# Designing a minibinder against a DUF192 protein

The target is a DUF192 domain-containing protein from Nitrospirota. Its site combines a short helix, bearing both hydrophobic and charged side chains, with loops rich in aromatic and polar residues.

Target sequence: MRRRFSTWLALSAVITGGLLADDIRVARAAGAEFASIQTPSGATIKAEIADTPLKRSVGLMYRDHLKKDHGMLFFFSQPQAWSFWMKNTKIALDLIWIDGKQRVTHIERNVPICTKSDDSCPQYRPHSDDAMYVLEIAGGTVDGYKIEKGSKLQFGQP

Starting minibinder, 67 residues: MEPIRLILSGSEKLSEEQISKLEKILKEQSSDEDFENVFAYDKRTGLEERVSREDLIDFVETMKEFL

The two are predicted to dock like this:
Amino acid sequence: MRRRFSTWLALSAVITGGLLADDIRVARAAGAEFASIQTPSGATIKAEIADTPLKRSVGLMYRDHLKKDHGMLFFFSQPQAWSFWMKNTKIALDLIWIDGKQRVTHIERNVPICTKSDDSCPQYRPHSDDAMYVLEIAGGTVDGYKIEKGSKLQFGQP
Amino acid sequence: MEPIRLILSGSEKLSEEQISKLEKILKEQSSDEDFENVFAYDKRTGLEERVSREDLIDFVETMKEFL
Repeated sequence: MRRRFSTWLALSAVITGGLLADDIRVARAAGAEFASIQTPSGATIKAEIADTPLKRSVGLMYRDHLKKDHGMLFFFSQPQAWSFWMKNTKIALDLIWIDGKQRVTHIERNVPICTKSDDSCPQYRPHSDDAMYVLEIAGGTVDGYKIEKGSKLQFGQP
Repeated sequence: MEPIRLILSGSEKLSEEQISKLEKILKEQSSDEDFENVFAYDKRTGLEERVSREDLIDFVETMKEFL
């Protein structure tokens, strides 16, 4: 088993110039992937995709705003009663658990922010072990989409 | 190469020291092919998954914003 010491990259940072901190932040924001979710009301939700462990761990933490037609759609590799919390989340959310057939199994409405930054924030989980996805949207908006337990949501797989 | 495990405790505010350790991993494993032995373990769920190099870059950039 061998690892070669990589010495070949030292040169490229000098030639291409520097990235400013502001430029880096803009580039990250522009790189988000989105899914379009068809709801029973006929309206769509534009949801950022969280399909890796690091994206899921960050979630919507530190966000100051979430547009009412935007959200985040969490993709999991296996069905479970996935637990969510509002740690470091600055906006109230509706949390929607969705099974592998894209049917809603559980909803937590108007989940309040948690002002604590440690592990003492309340956790929210569904009553069944079948969630493959979780959708987070702006708090108080789920009923306007006519989303309820048993609703079919339509979205593509990544 | 030994596996590297990133422990996700649900407390994602990172210190400068923790960020420096992650940046060292990225520097020492400079290609995607070398990055196969990095895993994230979520203590809340027990889930362990492979971490891509690009996801770790994005994570570090995000967490540096909140130092």

All structures and binding outcomes here come from computation rather than experiment. Each candidate is made from the best design so far, called the baseline, and compared with it.

## The binder's strands and third helix

Binder L47, in strand 3, rests against target W82. What does L47M do to predicted binding? It impairs it, so leucine stays. The candidate cannot be placed reliably on the target; perhaps branched leucine fits the tryptophan better than flexible methionine.

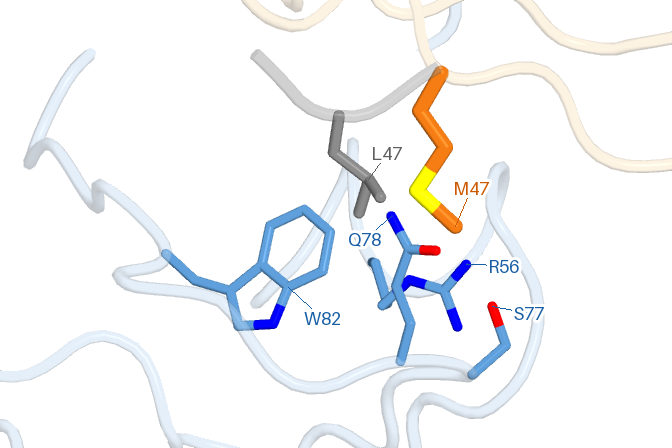
L47M near target Q78 and W82, with the old side chain gray, the new one orange and target residues blue. Here and below, any dashes link polar atoms that lie close in one sampled model; a bond that most other predictions lack is treated as absent in the text.

Binder S30, in a loop, has no lasting target contact, while T62 in helix 3 hydrogen-bonds to target R28. Does S30P+T62L make the binder less sticky? No, it is predicted to be about as sticky, and neither edit is kept. P30 makes no lasting contact either, L62 meets target V58, and binder D58 leaves R28. The hydrophobic gain may offset the losses.

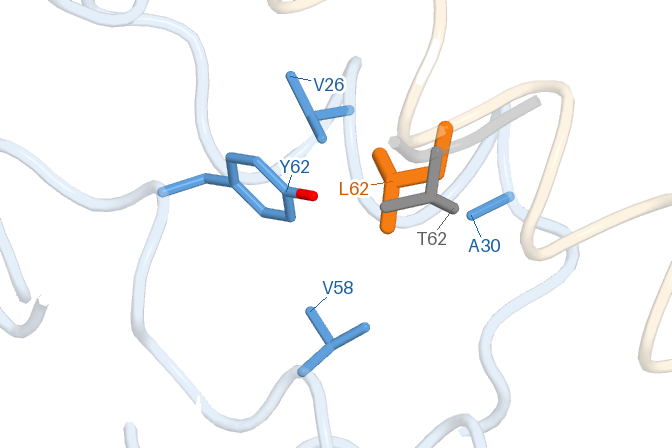
T62L near target V58 and Y62, with the old binder overlaid on the new pose.

Binder L8, in strand 1, lies against target L54. Would L8R be preferred for engaging the target? No, the baseline is predicted to bind better. The binder shifts, its arginine meets target I15, and its R44 loses target W85. A charged side chain probably suits the greasy surface of L54 poorly.

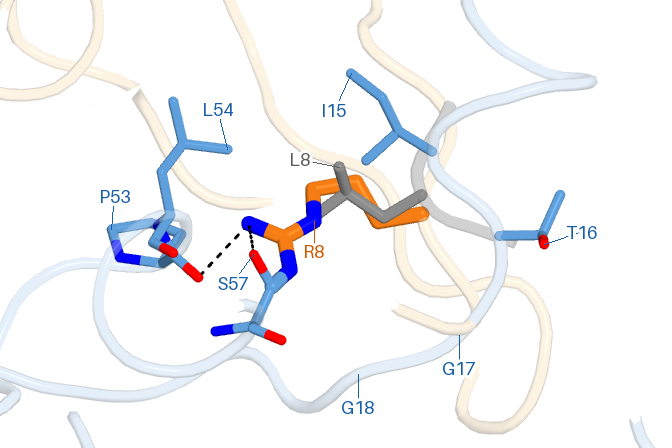
L8R near target I15 and L54, with the old binder overlaid on the new pose.

Binder E49, in strand 3, touches target P53 and forms a salt bridge with target R56. If E49D were the only difference, would binding stay the same? No, it is expected to decrease. No dependable pose emerges, but aspartate, one carbon shorter, may struggle to reach R56.

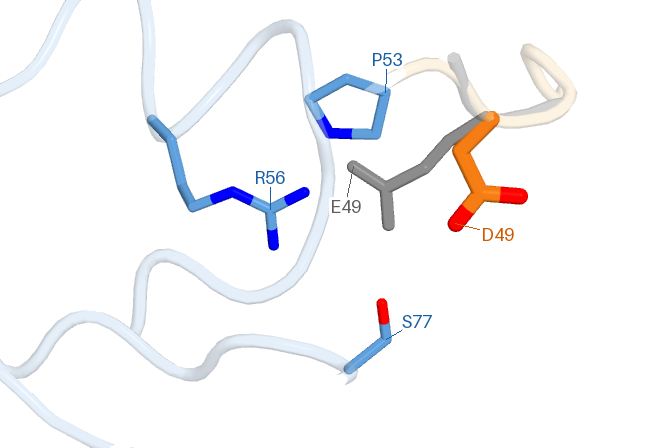
E49D overlaid on the earlier pose, near target P53 and R56.

The baseline thus keeps E49 paired with target R56. Is E49K predicted to bind more strongly? No, it appears to bind far more weakly. Its placement is also uncertain, though lysine would plausibly repel the arginine. Together, the two edits suggest that both negative charge and reach matter.

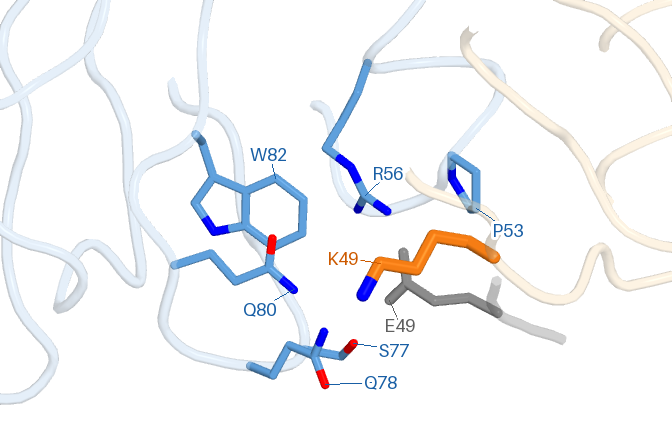
E49K near target P53, R56 and W82.

## Around the target's short helix

Binder S11, in the loop after strand 1, only grazes target K87. How does S11G affect predicted binding? It enhances it, and this candidate becomes the baseline. In a shifted pose, the G11 backbone hydrogen-bonds to target N88 and the backbone of target S57, while binder E12 also bonds to S57. Glycine probably lets the loop bend in a way that serine resists.

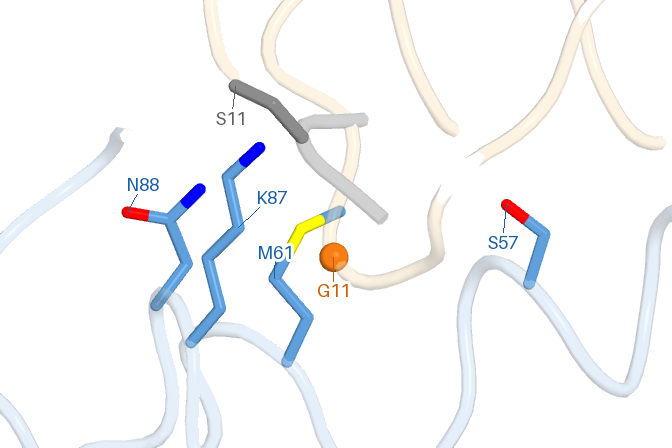
S11G near target S57 and N88, with the old binder overlaid on the new pose.

Binder A40, in strand 2, touches target P53. Does A40V make the binder less sticky? No, it is modelled as stickier, and the edit is carried forward. Valine reaches both P53 and target L54, likely covering this hydrophobic patch more fully. As the binder resettles, its T62 gains target V58, although its L8 leaves P53 and L54 and its E12 loses the bond to target S57.

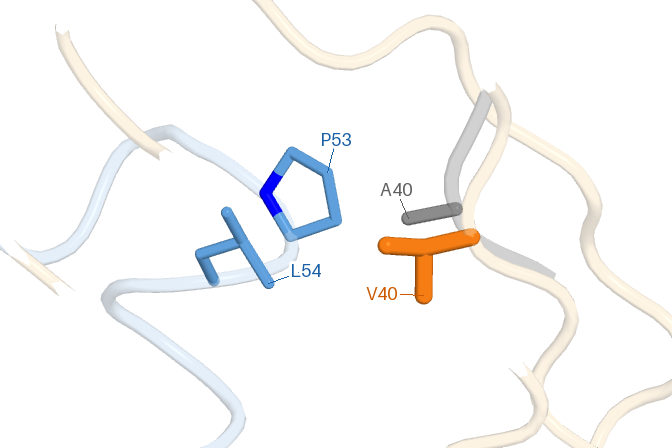
A40V beside target P53 and L54.

Binder loop residue K13 brushes target M61, Y62 and N88, while D55 in helix 3 sits against target T52 and hydrogen-bonds to it. Would K13R+D55E be preferred over the baseline? No, the baseline is predicted to bind far better. R13 leans on Y62, but E55 touches T52 without the hydrogen bond, the pose moves, and binder F66 loses M61. Either edit could be responsible.

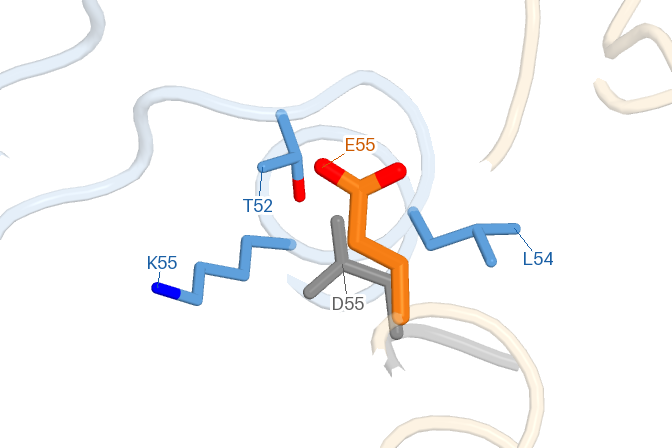
D55E, from K13R+D55E, near target T52, L54 and K55.

Return to the baseline, with its D55 bonded to target T52. With D55E alone, would binding remain the same? No, it is predicted to fall sharply. Again the pose moves and the bond disappears, and new contacts with target Q78 and R28 do not compensate. Glutamate seems too long for this bond, which could also account for the previous result.

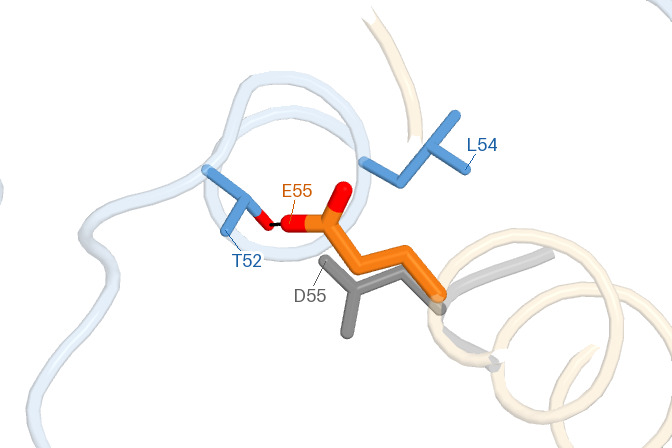
D55E near target T52 and L54, with the old binder overlaid on the new pose.

## The binder's loops and the aromatic contacts

Binder loop residue P3 has no regular target partner, while the backbone of binder G10 hydrogen-bonds to target W85. Is P3K+G10S predicted to bind more strongly? Yes, it appears to, and both edits join the baseline. S10 keeps the bond and nestles against target S57, while K3 finds no regular partner. Binder E12, V51 and F66 gain contacts with target K87, P53 and V58, respectively. The interface looks snugger, but neither edit is tested alone.

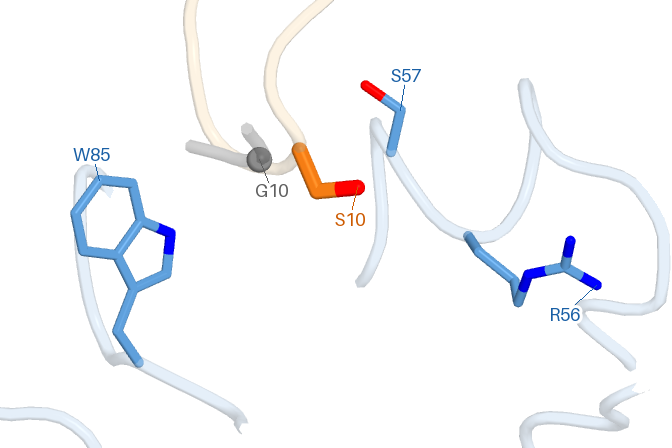
G10S near target R56, S57 and W85.

Binder T45, in the loop between strands 2 and 3, rests on target W82. What does T45F do to predicted binding? It impairs it greatly. The ring reaches target F76, W82 and F84, yet the binder shifts: its S10 loses the bond to target W85, and its L8 and V51 leave target S57 and P53. Accommodating the ring apparently pulls other contacts apart.

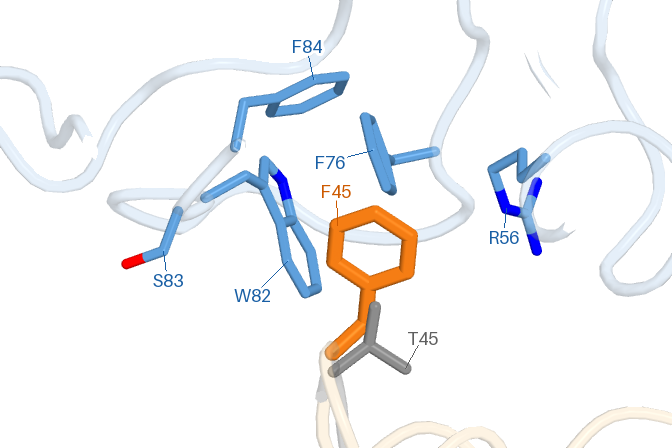
T45F near target F76, W82 and F84.

Binder F59, in helix 3, covers target L54 and V58. Does F59I make the binder less sticky? Yes, far less in the prediction. No trustworthy pose is available, but isoleucine may be unable to span both residues as the broad ring does.

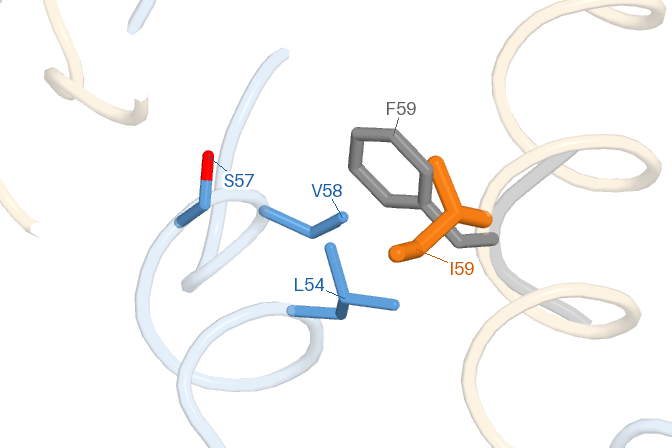
F59I overlaid on the earlier pose, near target L54 and V58.

Binder S10 touches target S57 and bonds through its backbone to target W85. Would S10T be the better choice for engaging the target? No, the baseline is expected to bind far better. Threonine still touches S57, but the pose changes, the W85 bond goes, and binder L8, V51 and F66 lose contacts with the target helix. The extra methyl group may crowd the loop.

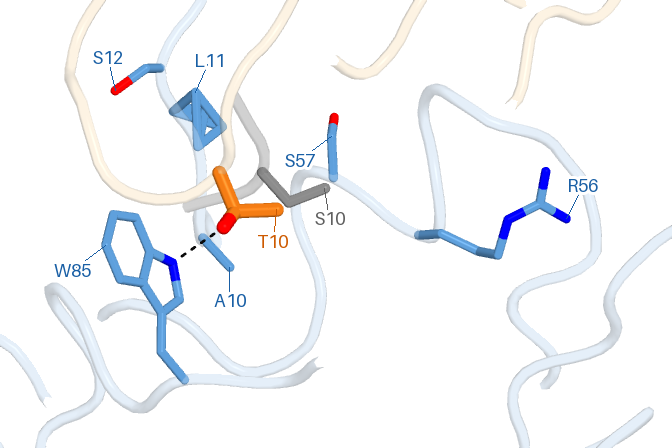
S10T near target S57 and W85, with the old binder overlaid on the new pose.

Next door, binder S9 makes only glancing contact with target S57. If S9K were the sole change, would binding hold steady? No, it is predicted to drop. Lysine forms a salt bridge with target D119, but the binder moves and its F66 loses target V58 and M61. The new charge pair may be worth less than that hydrophobic packing.

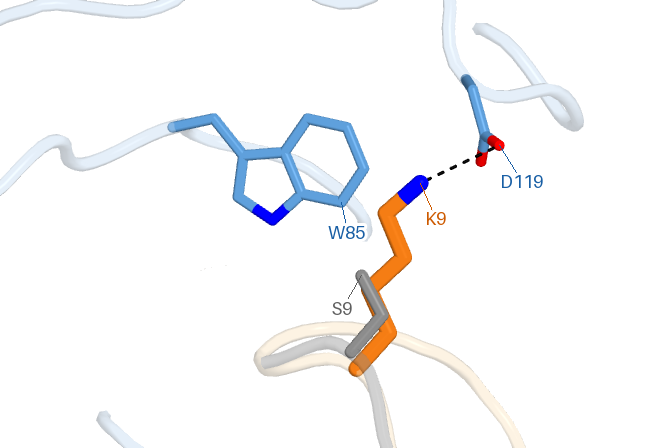
S9K near target W85 and D119.

The baseline still has T45 against target W82. Is T45W predicted to bind more strongly? No, it appears weaker. Tryptophan contacts target R56, F76, W82 and F84 and hydrogen-bonds to the backbone of target S83. As with phenylalanine, however, the binder shifts, its S10 loses the bond to target W85 and its V51 leaves target P53. Both rings seem to displace the binder, though size alone cannot explain why the larger costs less.

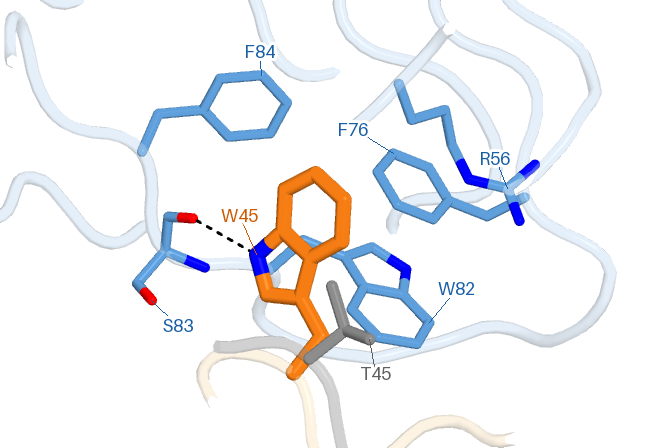
T45W near target F76, W82, S83 and F84.

Consider again binder S10, with its contact to target S57 and backbone bond to target W85. How does S10A change predicted binding? It weakens it severely. Alanine keeps the bond but loses S57, and in the altered pose binder E12 loses its salt bridge to target K87. Serine may offer a useful hydroxyl without threonine's bulk, although the contacts do not explain why alanine fares so badly when glycine was tolerated.

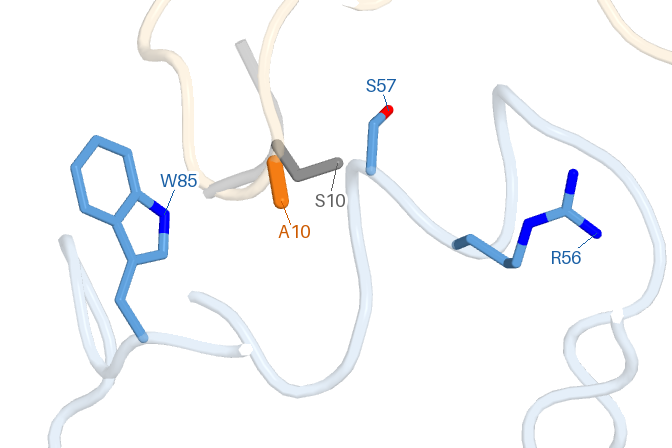
S10A near target S57 and W85, with the old binder overlaid on the new pose.

## The rim of the interface

Binder K13 now lies against target Y62, while E61 in helix 3 has no persistent target contact. Would K13L+E61R be preferred over the baseline? No, its predicted binding is far weaker. L13 still meets Y62, and R61 skims target I24 and R28. The pose shifts, however, taking binder S10 off target S57 and breaking the bond from binder D55 to target T52. Those losses may explain the drop, but cannot be assigned to either edit.

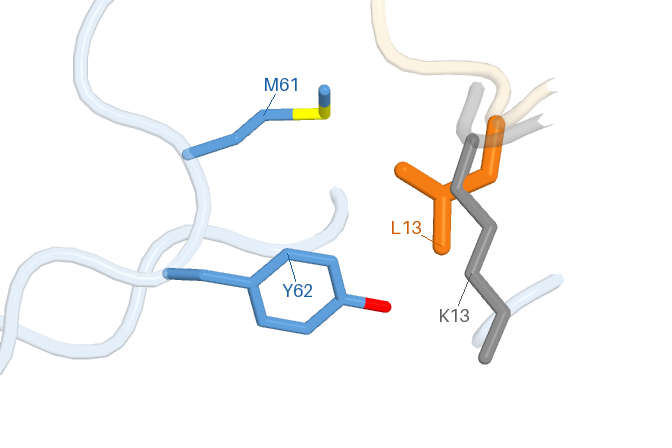
K13L near target M61 and Y62, with the old binder overlaid on the new pose.

Binder E61 therefore remains, without a steady target partner. If E61N were the only difference, would binding remain the same? Yes, it is predicted to be about equal, and the baseline stands. Asparagine finds no steady partner either, which probably explains the indifference.

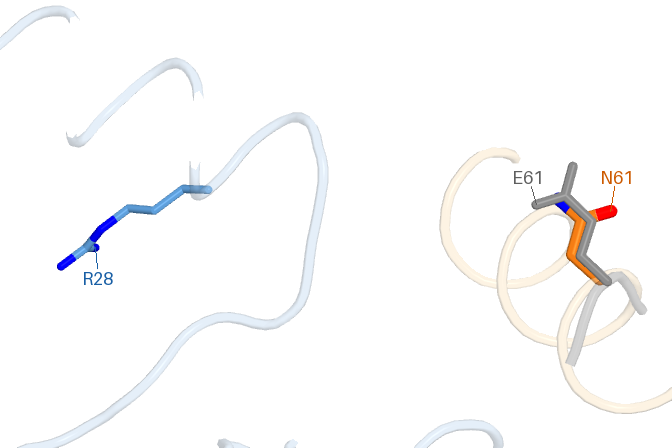
E61N near target R28.

## The whole interface

The best design carries P3K+G10S+S11G+A40V. It is predicted to bind far better than the starting design, and its interface is modelled with confidence.

Final sequence: MEKIRLILSSGEKLSEEQISKLEKILKEQSSDEDFENVFVYDKRTGLEERVSREDLIDFVETMKEFL

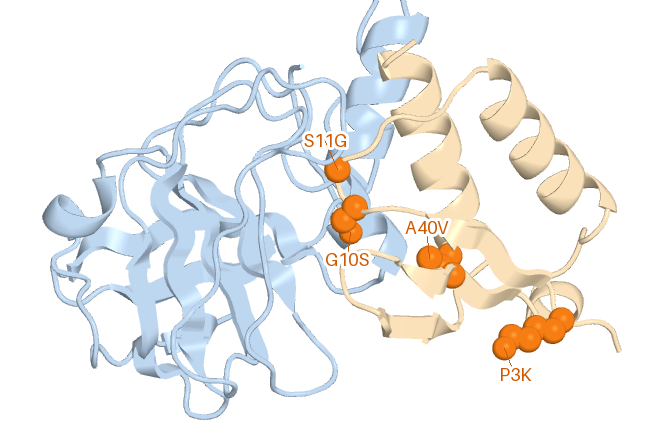
The final complex, with the target pale blue, the binder pale orange and side chains that differ from the start as orange spheres.

The predictions favor a hydrophobic cover for target P53, L54 and V58, including valine at binder position 40 and phenylalanine at 59, supported by binder V51, L56 and F66. They prefer leucine at binder positions 8 and 47 to the alternatives tried. They also favor two binder acids of particular lengths: glutamate at 49 to reach target R56, and aspartate at 55 to hydrogen-bond with target T52.

In the binder's loops, the predictions favor serine at 10 and glycine at 11, whose backbones bond to target W85, S57 and N88, and a compact threonine at 45 beside target W82. They argue against positive charges at binder positions 8, 9 and 49, aromatic rings at 45, and threonine or alanine at 10. Added contacts are best judged alongside whatever the rest of the interface gives up to make them.